Scientist: An arginine on a strand of the target meets three residues of the starting antibody's CDR-H2. The target is a PDZ domain-containing protein from Dorylaimia: MSTTETVTVRMSRSDPSTIWGFRLHGGKEFSTPLVISKVTERSLSERAGLKEGDQVVSISGRSAASMFHKEAQEAIFACGDNVELVVQRY

The starting Fv is: VH: DVQLQESGPGLVKPSQSLSLTCTVTGYSSKISYDINWIRQFPGNKLEWMGYIDAFGTTDYNPSLKSRISITRDTSKNQFFLQLNSVTTEDTATYYCAIIYREDNYWGQGTLVTVSA VL: DIVLTQSPTIMSVSPGEKVTLTCSASSSKKGSIMYWYQQKPGSSPKVWIYSTSNLASGVPARFSGSGSGTSYSLTISSMEAEDAASYFCLQETISSMTFGGGTKLELK

Modelled complex:
């Protein structure tokens, strides 16, 4: 039986200079899943419920399952000041 | 082509702070890399110090975490290393580097000597 | 913390001999990415192998990389004078990077 859950994390910022407070690790060019490797304490990401270890499956409606790391970065930048991440959490 | 160049004082007194700048050229605003700081001690041992990523998130070597800070000014493509409370054991050649599969770009390195 | 052990620290090899450099990790962490660097005196490290077995651009075909888990190697099928250098392994984990102590490869 799987112990995974799917979590939708939505966060917004009023200033593009405000960091989201998460780090991505992995991606297709590394042959590893895209995962959230860090969530900065007291950040927008922490307040929105993002957690270290979350596997990113969608970035604002776009599937992340086969994204290169660089693609995922670009997709997040393209979201501007409103980001939705769908993650799988174990 | 992406190029990195370290700059800053080559001599720092003990107990002061070491401050270095990494200037990146050829860097596209659409494609952001992590910028790593790495140092090489006399005797050639390499130590990863930390990075700052495309989102501005940092991570540091635990051995340095209490005294290191990495920051950036993306409008000037500059990245900064600050190491506080230095001792002679911090004497090393300091590199900034991009490490992303085959995309590996290192500066030429700058020697920082910590001496009274 | 992960420790990368490279042995031997110094290796002297005659031209034409096969060379195997090893890099052993104290533990294996899922999602780790392994690199090898070549460094000659006076120069910055240059990536030689990325993702365990992929040769960087310009690296001669006599080089290869292999490994999994905690054990990794760089192999030169036939030693050439230009291969004399220091070689470092690097492990990138989810939150950090760790260098091995290096192996200095000398021409005998």
């Amino acid at each position: 039986m799987s112990t995974t859950e799917t979590v939708t994390v939505r966060m917004s910022r009023s200033d593009p200079s405000t960091i989201w407070g998460f780090r991505l690790h992995g991606g297709k060019e590394f042959s590893t899943p895209l995962v959230i490797s860090k969530v900065t304490e007291r950040s927008l990401s922490e307040r929105a419920g993002l957690k270290e270890g979350d596997q990113v499956v969608s970035i604002s409606g776009r599937s992340a399952a086969s994204m290169f790391h660089k693609e995922a970065q670009e997709a997040i930048f393209a979201c501007g000041d409103n980001v939705e991440l769908v993650v799988q959490r174990y | 082509d992406v190029q990195l160049q370290e700059s800053g004082p080559g001599l720092v007194k003990p107990s002061q702070s070491l401050s270095l700048t990494c200037t990146v050229t050829g860097y596209s605003s659409k494609i952001s890399y992590d910028i790593n700081w790495i140092r090489q001690f006399p005797g050639n041992k390499l130590e990863w110090m930390g990075y700052i990523d495309a989102f501005g998130t940092t991570d540091y070597n635990p051995s340095l975490k209490s005294r290191i800070s990495i920051t950036r000014d993306t409008s000037k493509n500059q990245f900064f290393l600050q190491l506080n409370s230095v001792t002679t054991e911090d004497t090393a050649t300091y590199y900034c580097a991009i490490i992303y599969r085959e995309d590996n770009y290192w500066g030429q390195g700058t020697l920082v000597t910590v001496s009274a | 913390d992960i420790v990368l052990t490279q042995s031997p620290t110094i290796m002297s090899v005659s031209p034409g001999e096969k060379v195997t450099l090893t890099c052993s990790a104290s533990s294996s962490k899922k999602g780790s990415i392994m690199y090898w660097y070549q460094q000659k005196p006076g120069s910055s490290p240059k990536v030689w192998i990325y993702s365990t077995s992929n040769l960087a651009s310009g690296v001669p075909a006599r080089f290869s990389g292999s490994g999994s888990g905690t054990s990794y190697s760089l192999t030169i099928s036939s030693m050439e004078a230009e291969d004399a250098a220091s070689y470092f392994c690097l492990q990138e984990t989810i939150s950090s990077m760790t260098f091995g102590g290096g192996t200095k490869l000398e021409l005998k």

Colleague: The structures and binding effects are a model's presumably reasonable guesses, not measurements. Numbering is sequential along each chain, and residues without a heavy or light label are the target's.

Scientist: Heavy I31 grazes K70 and E74, heavy F55 nestles among F22, L24, Q73, I76 and F77, and heavy Y100 hydrogen-bonds to E29 and touches F30 and K70. Does heavy I31→L + heavy F55→Y + heavy Y100→R outperform the start, our reference?

Colleague: No, it is predicted to underperform badly, with no reliable pose. Adding a hydroxyl in a largely hydrophobic pocket, or a positive charge near K70, may be costly.

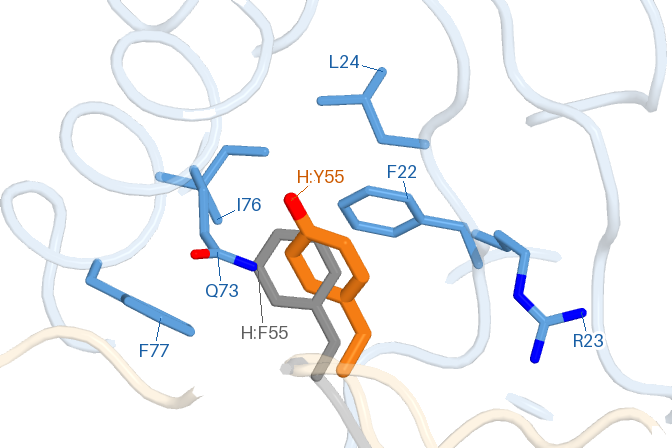
Heavy F55→Y is shown with the old side chain gray, the new one orange, and target residues including F22, L24, I76 and F77 blue. Only one of the repeated predictions is pictured each time, with dashes for its possible hydrogen bonds; the text follows the consensus of the predictions, so the two can differ.

Scientist: Light K30 has no steady contact, while light I94 touches H25, V35 and S37, its backbone bonding to S37. I'm curious whether light K30→V + light I94→K holds the target more firmly.

Colleague: Yes, more firmly in the prediction, so this becomes the reference. Light K94 lies against H25 and S37, and its backbone now bonds to R23. That bond may help, though neither replacement is tested alone.

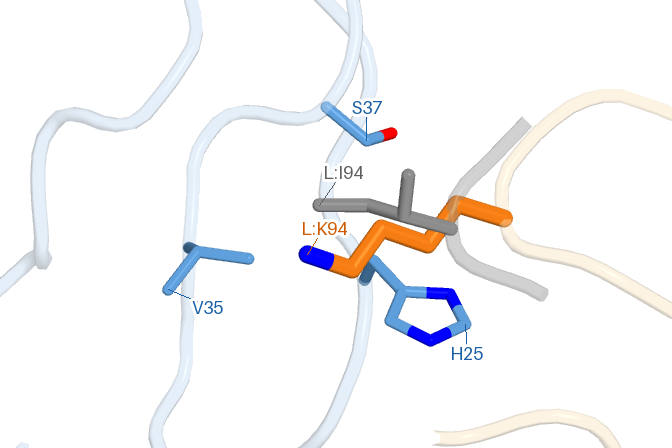
Light I94→K is shown beside H25, V35 and S37.

Scientist: Heavy D53 forms a salt bridge with R23, and heavy A54 touches F77. Does heavy D53→M + heavy A54→P retain, exceed or fall short of the reference's binding?

Colleague: Predicted binding falls far short, and no dependable pose emerges. Methionine cannot pair with the arginine's charge, and proline may distort the loop.

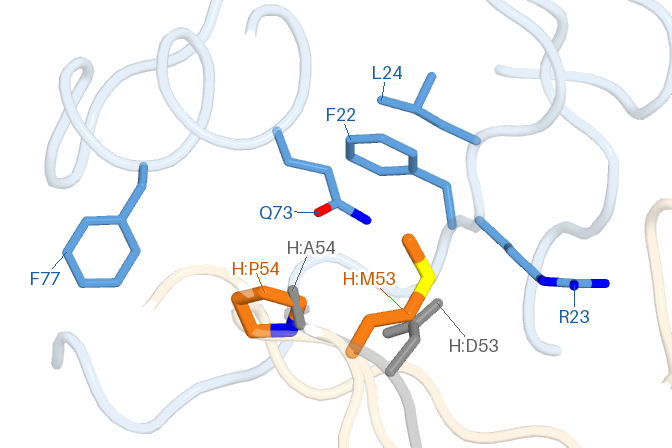
Heavy D53→M + heavy A54→P is shown with R23, Q73 and F77.

Scientist: Heavy Y33 rests against K70, and heavy F55 fills its pocket. What's the effect of heavy Y33→F + heavy F55→G?

Colleague: Negative, and strongly so, as computed. The placement is uncertain, but glycine would presumably leave the pocket empty.

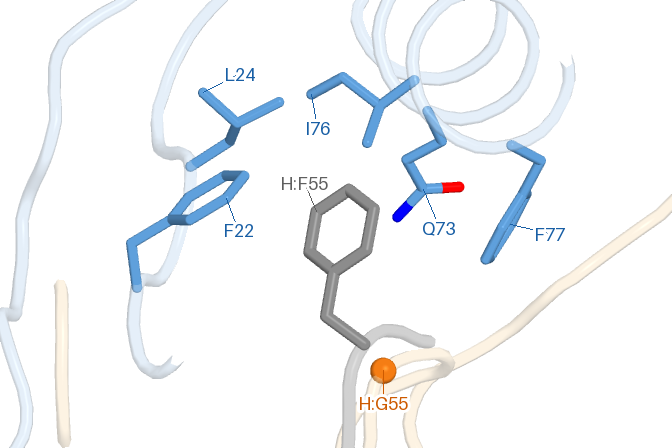
Heavy F55→G is overlaid on the earlier pose, among F22, L24, I76 and F77.

Scientist: Heavy R101 bonds to the backbone of E29 and touches E29 and F30. Changing it along with the R23 partner and the pocket residue gives heavy D53→Q + heavy F55→Y + heavy R101→E. What's the verdict?

Colleague: Unfavourable, with far weaker predicted binding and no trustworthy pose. Glutamine gives up a charge pair, tyrosine may crowd the pocket, and glutamate could repel E29.

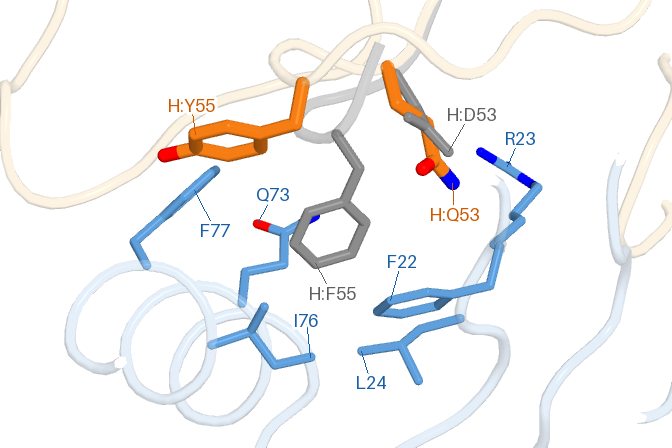
Heavy F55→Y + heavy D53→Q is overlaid on the earlier pose, near F22, R23, L24 and F77.

Scientist: Heavy D53 pairs with R23 and heavy D59 with K38, while light G31 brushes H25. Does heavy D53→T + heavy D59→W + light G31→V outperform the reference?

Colleague: No, it is expected to bind far worse. Its contacts cannot be assigned with confidence, but removing two acids that face basic residues is a plausible cause.

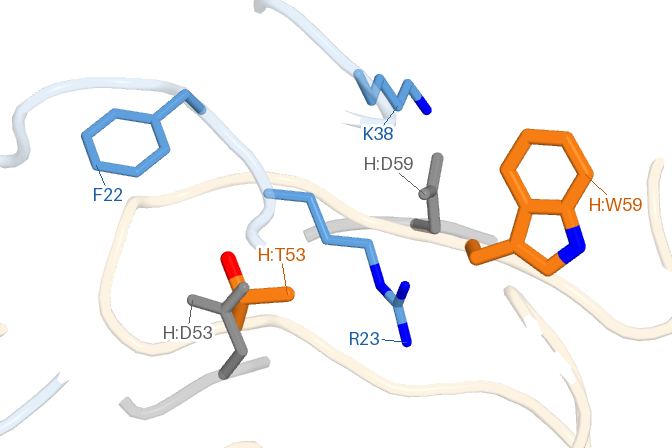
Heavy D53→T + heavy D59→W is shown with F22, R23 and K38.

Scientist: Heavy S32 bonds through its backbone to Q73. Heavy T57 bonds to the backbone of F22 and touches F22 and K38, and light K94 meets R23, H25 and S37. Would heavy S32→L + heavy T57→V + light K94→L leave the target more firmly bound?

Colleague: Yes, the modelled hold is firmer, and this variant is the new reference. Heavy L32 keeps the backbone bond and reaches E74 and F77, and heavy K30 now meets F77 too. Heavy V57 loses the hydrogen bond but touches G21, F22 and K38, while light L94 keeps only H25. Extra burial along the helix may outweigh the lost bonds.

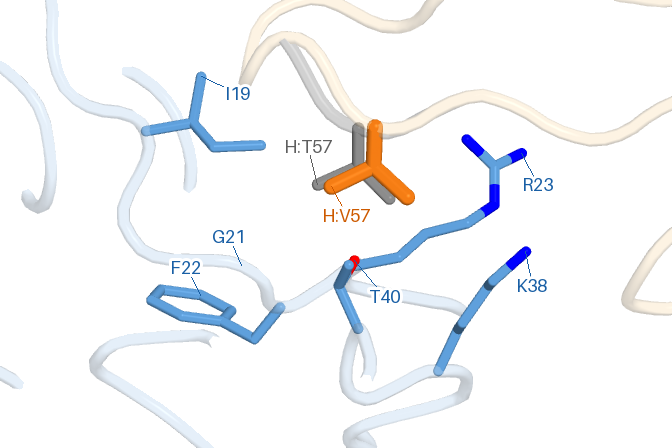
Heavy T57→V is shown near G21, F22, R23 and K38.

Scientist: Here heavy Y33 hydrogen-bonds to K70 and heavy Y51 to R23, which heavy D53 also holds. Does heavy Y33→I + heavy Y51→T + heavy D53→N match, exceed or fall short of the reference?

Colleague: It falls far short in predicted binding. Heavy I33 and heavy T51 make no steady contact, and heavy N53 only skims F22 and R23. Heavy D59 picks up R23, but heavy D34 loses its own salt bridge there and heavy F55 leaves F77. Dismantling the arginine's surroundings probably unsettles the site.

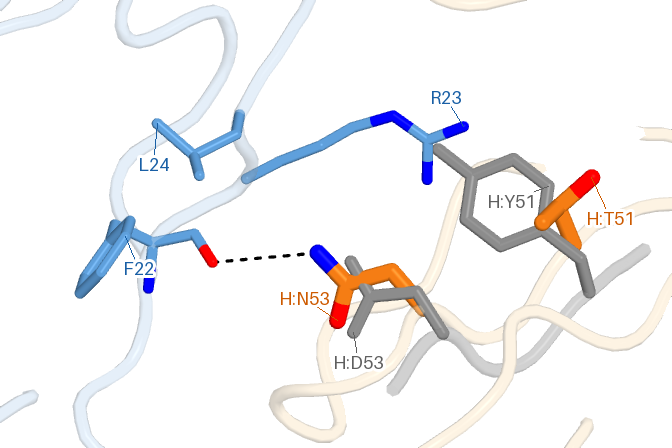
Heavy D53→N + heavy Y51→T is shown with F22, R23 and L24.

Scientist: Heavy K30 leans on F77, and heavy D53 pairs with R23. What's the effect of heavy K30→L + heavy D53→S?

Colleague: Sharply negative, by prediction. Heavy L30 has no lasting contact, and heavy S53 touches R23 without a salt bridge. Heavy Y100 gains H69, yet touch alone seems a poor substitute for charge pairing.

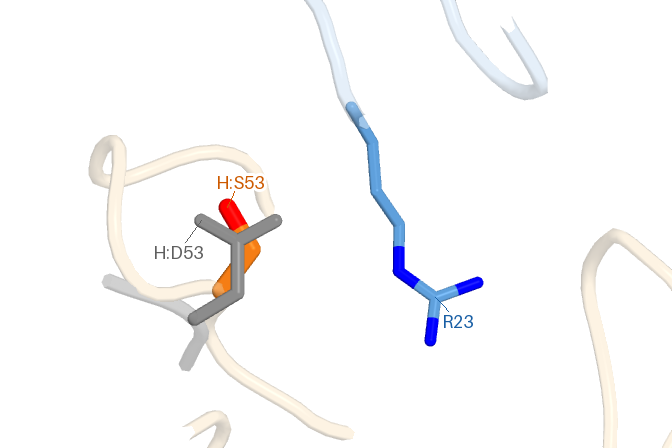
Heavy D53→S is shown next to R23.

Scientist: Heavy D34 pairs with R23, heavy A54 touches F77, and heavy R101 holds E29 and F30. What's the verdict on heavy D34→Y + heavy A54→Y + heavy R101→K?

Colleague: Unfavourable: computed binding is much weaker. Heavy Y34 only grazes R23 and L24, as heavy K101 does E29 and F30. Heavy Y54 keeps F77, but heavy K30 loses it. The lost salt bridge and the added bulk may both contribute.

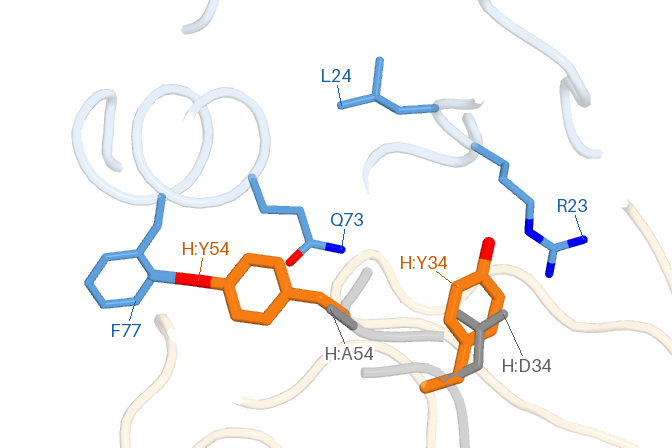
Heavy A54→Y + heavy D34→Y is shown with R23, L24, Q73 and F77.

Scientist: Heavy L32 contacts Q73, E74 and F77, heavy Y33 holds K70, and heavy D34 pairs with R23. Does heavy L32→P + heavy Y33→I + heavy D34→S outperform the reference?

Colleague: No, it underperforms in the model. Heavy P32 keeps only F77, since proline has no backbone hydrogen to donate, and the other two lose steady contact. Heavy I31 moves against Q73, E74 and F77, perhaps cushioning the loss.

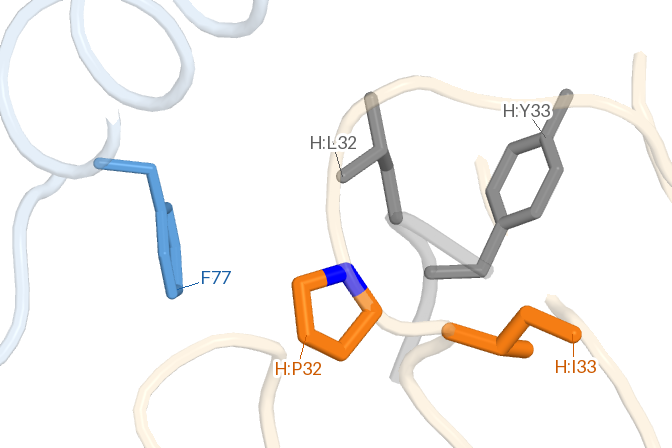
Heavy L32→P + heavy Y33→I is shown near F77, with the old binder laid onto the new pose.

Scientist: Heavy D103 scarcely reaches K70, while heavy D34 has its bridge to R23. Does heavy D34→I + heavy D103→Y retain the reference's binding, exceed it or fall short?

Colleague: It is predicted to fall far short. Heavy Y103 gains F30, but heavy I34 has no steady partner, and heavy L32 slips off E74 and F77. Heavy D59 now pairs with R23, apparently without making up the difference.

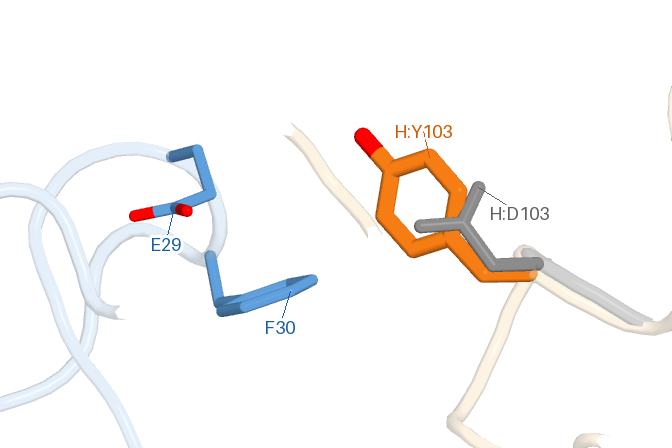
Heavy D103→Y is shown by E29 and F30, with the old binder laid onto the new pose.

Scientist: Heavy Y33 and heavy Y100 both meet K70, the latter also E29 and F30, and heavy D34 faces R23. What's the effect of heavy Y33→L + heavy D34→R + heavy Y100→K?

Colleague: Very negative for modelled binding, and the pose changes. Heavy R34 bonds to S12, heavy K100 touches S14, and heavy L33 has no stable contact. Repulsion from R23 and K70 may drive the shift.

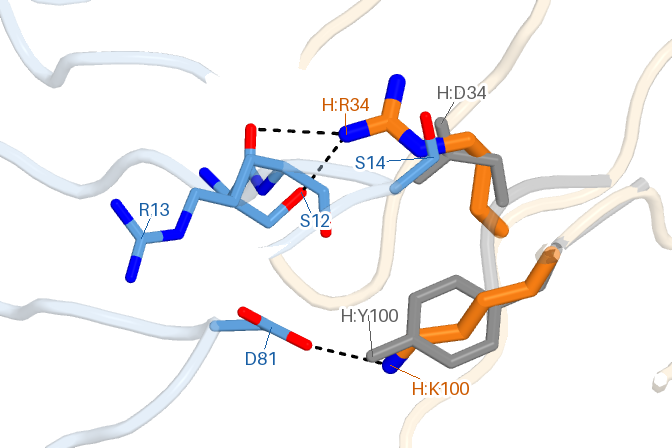
Heavy Y100→K + heavy D34→R is shown near S12 and S14, with the old binder laid onto the new pose.

Scientist: Heavy R101 holds E29 and F30, light I33 touches F30, and light L94 touches H25. What's the verdict on heavy R101→L + light I33→T + light L94→K?

Colleague: Favourable: predicted binding improves, making this the reference. Heavy L101 covers E29 and F30 without the hydrogen bond, and light T33 just brushes F30. Light K94 keeps H25 and regains S37 and the backbone bond to R23. That recovery may help, though an earlier variant improves while dropping this lysine.

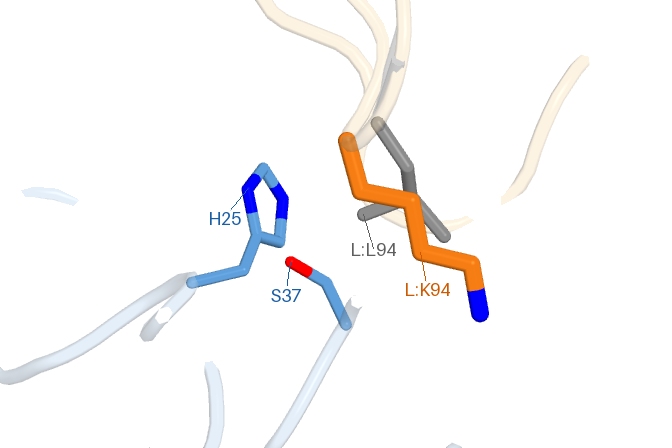
Light L94→K is shown beside H25 and S37.

Scientist: Heavy F55 still fills the pocket, and heavy L101 covers E29 and F30. I'd like to know whether heavy F55→Q + heavy L101→P binds more firmly.

Colleague: No, less firmly, as modelled. Heavy Q55 bonds to Q73 and touches I76, heavy P101 keeps only F30, and heavy Y100 loses its bond to E29. One polar bond probably cannot repay the loss of a buried ring.

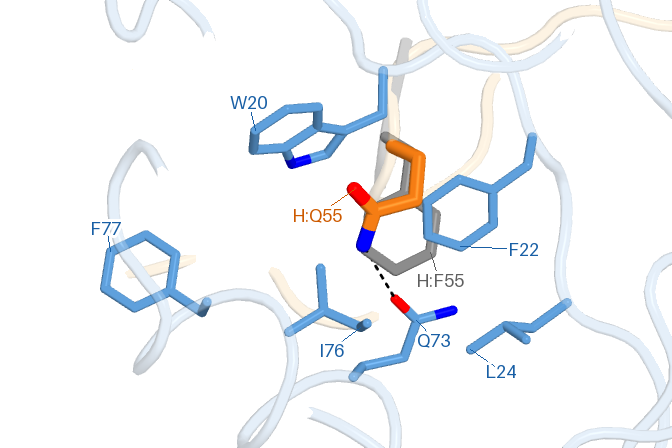
Heavy F55→Q is shown among F22, L24, Q73 and I76.

Scientist: Heavy Y51 and light K94 both bond to R23, and heavy F55 sits between strand and helix. Does heavy Y51→P + heavy F55→R + light K94→V retain, exceed or fall short of the reference's binding?

Colleague: It falls far short in the prediction. Heavy P51 hardly meets R23, heavy R55 only bonds to Q73, and light V94 keeps H25 and S37 without the R23 bond. Weakening the pocket and the arginine contacts together likely explains it.

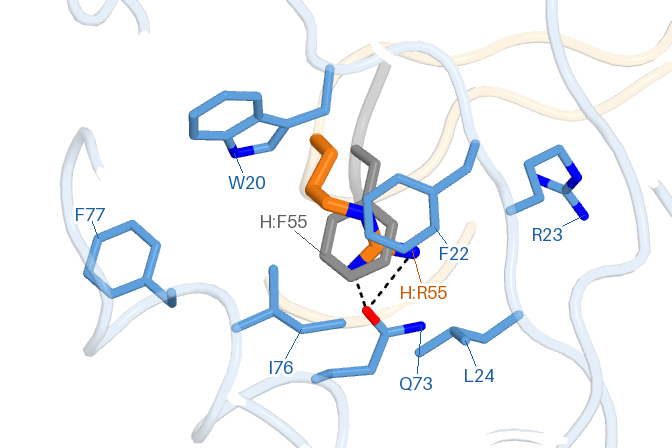
Heavy F55→R is shown among F22, L24, Q73 and F77.

Scientist: Which design is best overall?

Colleague: The one carrying heavy S32→L + heavy T57→V + heavy R101→L + light K30→V + light I33→T + light I94→K. It has a confidently modelled interface and is predicted to bind far better than the start: VH: DVQLQESGPGLVKPSQSLSLTCTVTGYSSKILYDINWIRQFPGNKLEWMGYIDAFGVTDYNPSLKSRISITRDTSKNQFFLQLNSVTTEDTATYYCAIIYLEDNYWGQGTLVTVSA VL: DIVLTQSPTIMSVSPGEKVTLTCSASSSKVGSTMYWYQQKPGSSPKVWIYSTSNLASGVPARFSGSGSGTSYSLTISSMEAEDAASYFCLQETKSSMTFGGGTKLELK

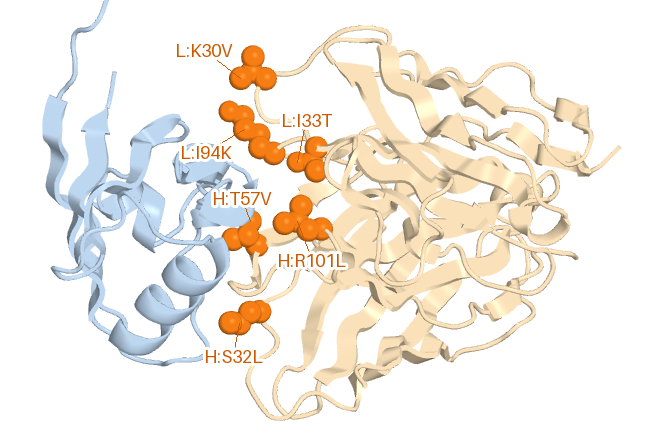
The final complex shows the target in pale blue and the binder in pale orange, with side chains changed from the start as orange spheres.

Scientist: What does this target want from a binder?

Colleague: Replacements always come in groups, so individual roles are inferred. The predictions favour phenylalanine at heavy 55 in the hydrophobic pocket, heavy D34, heavy D53 and heavy Y51 around R23, and heavy D59 opposite K38. Around that core, they favour leucine at heavy 32 against F77, valine at heavy 57 against F22, tyrosines at heavy 33 and heavy 100 by K70, leucine at heavy 101 over F30, and lysine at light 94 along H25 and S37. They disfavour emptying the pocket or making it polar, removing the acids around R23, and probably putting proline in the contact loops.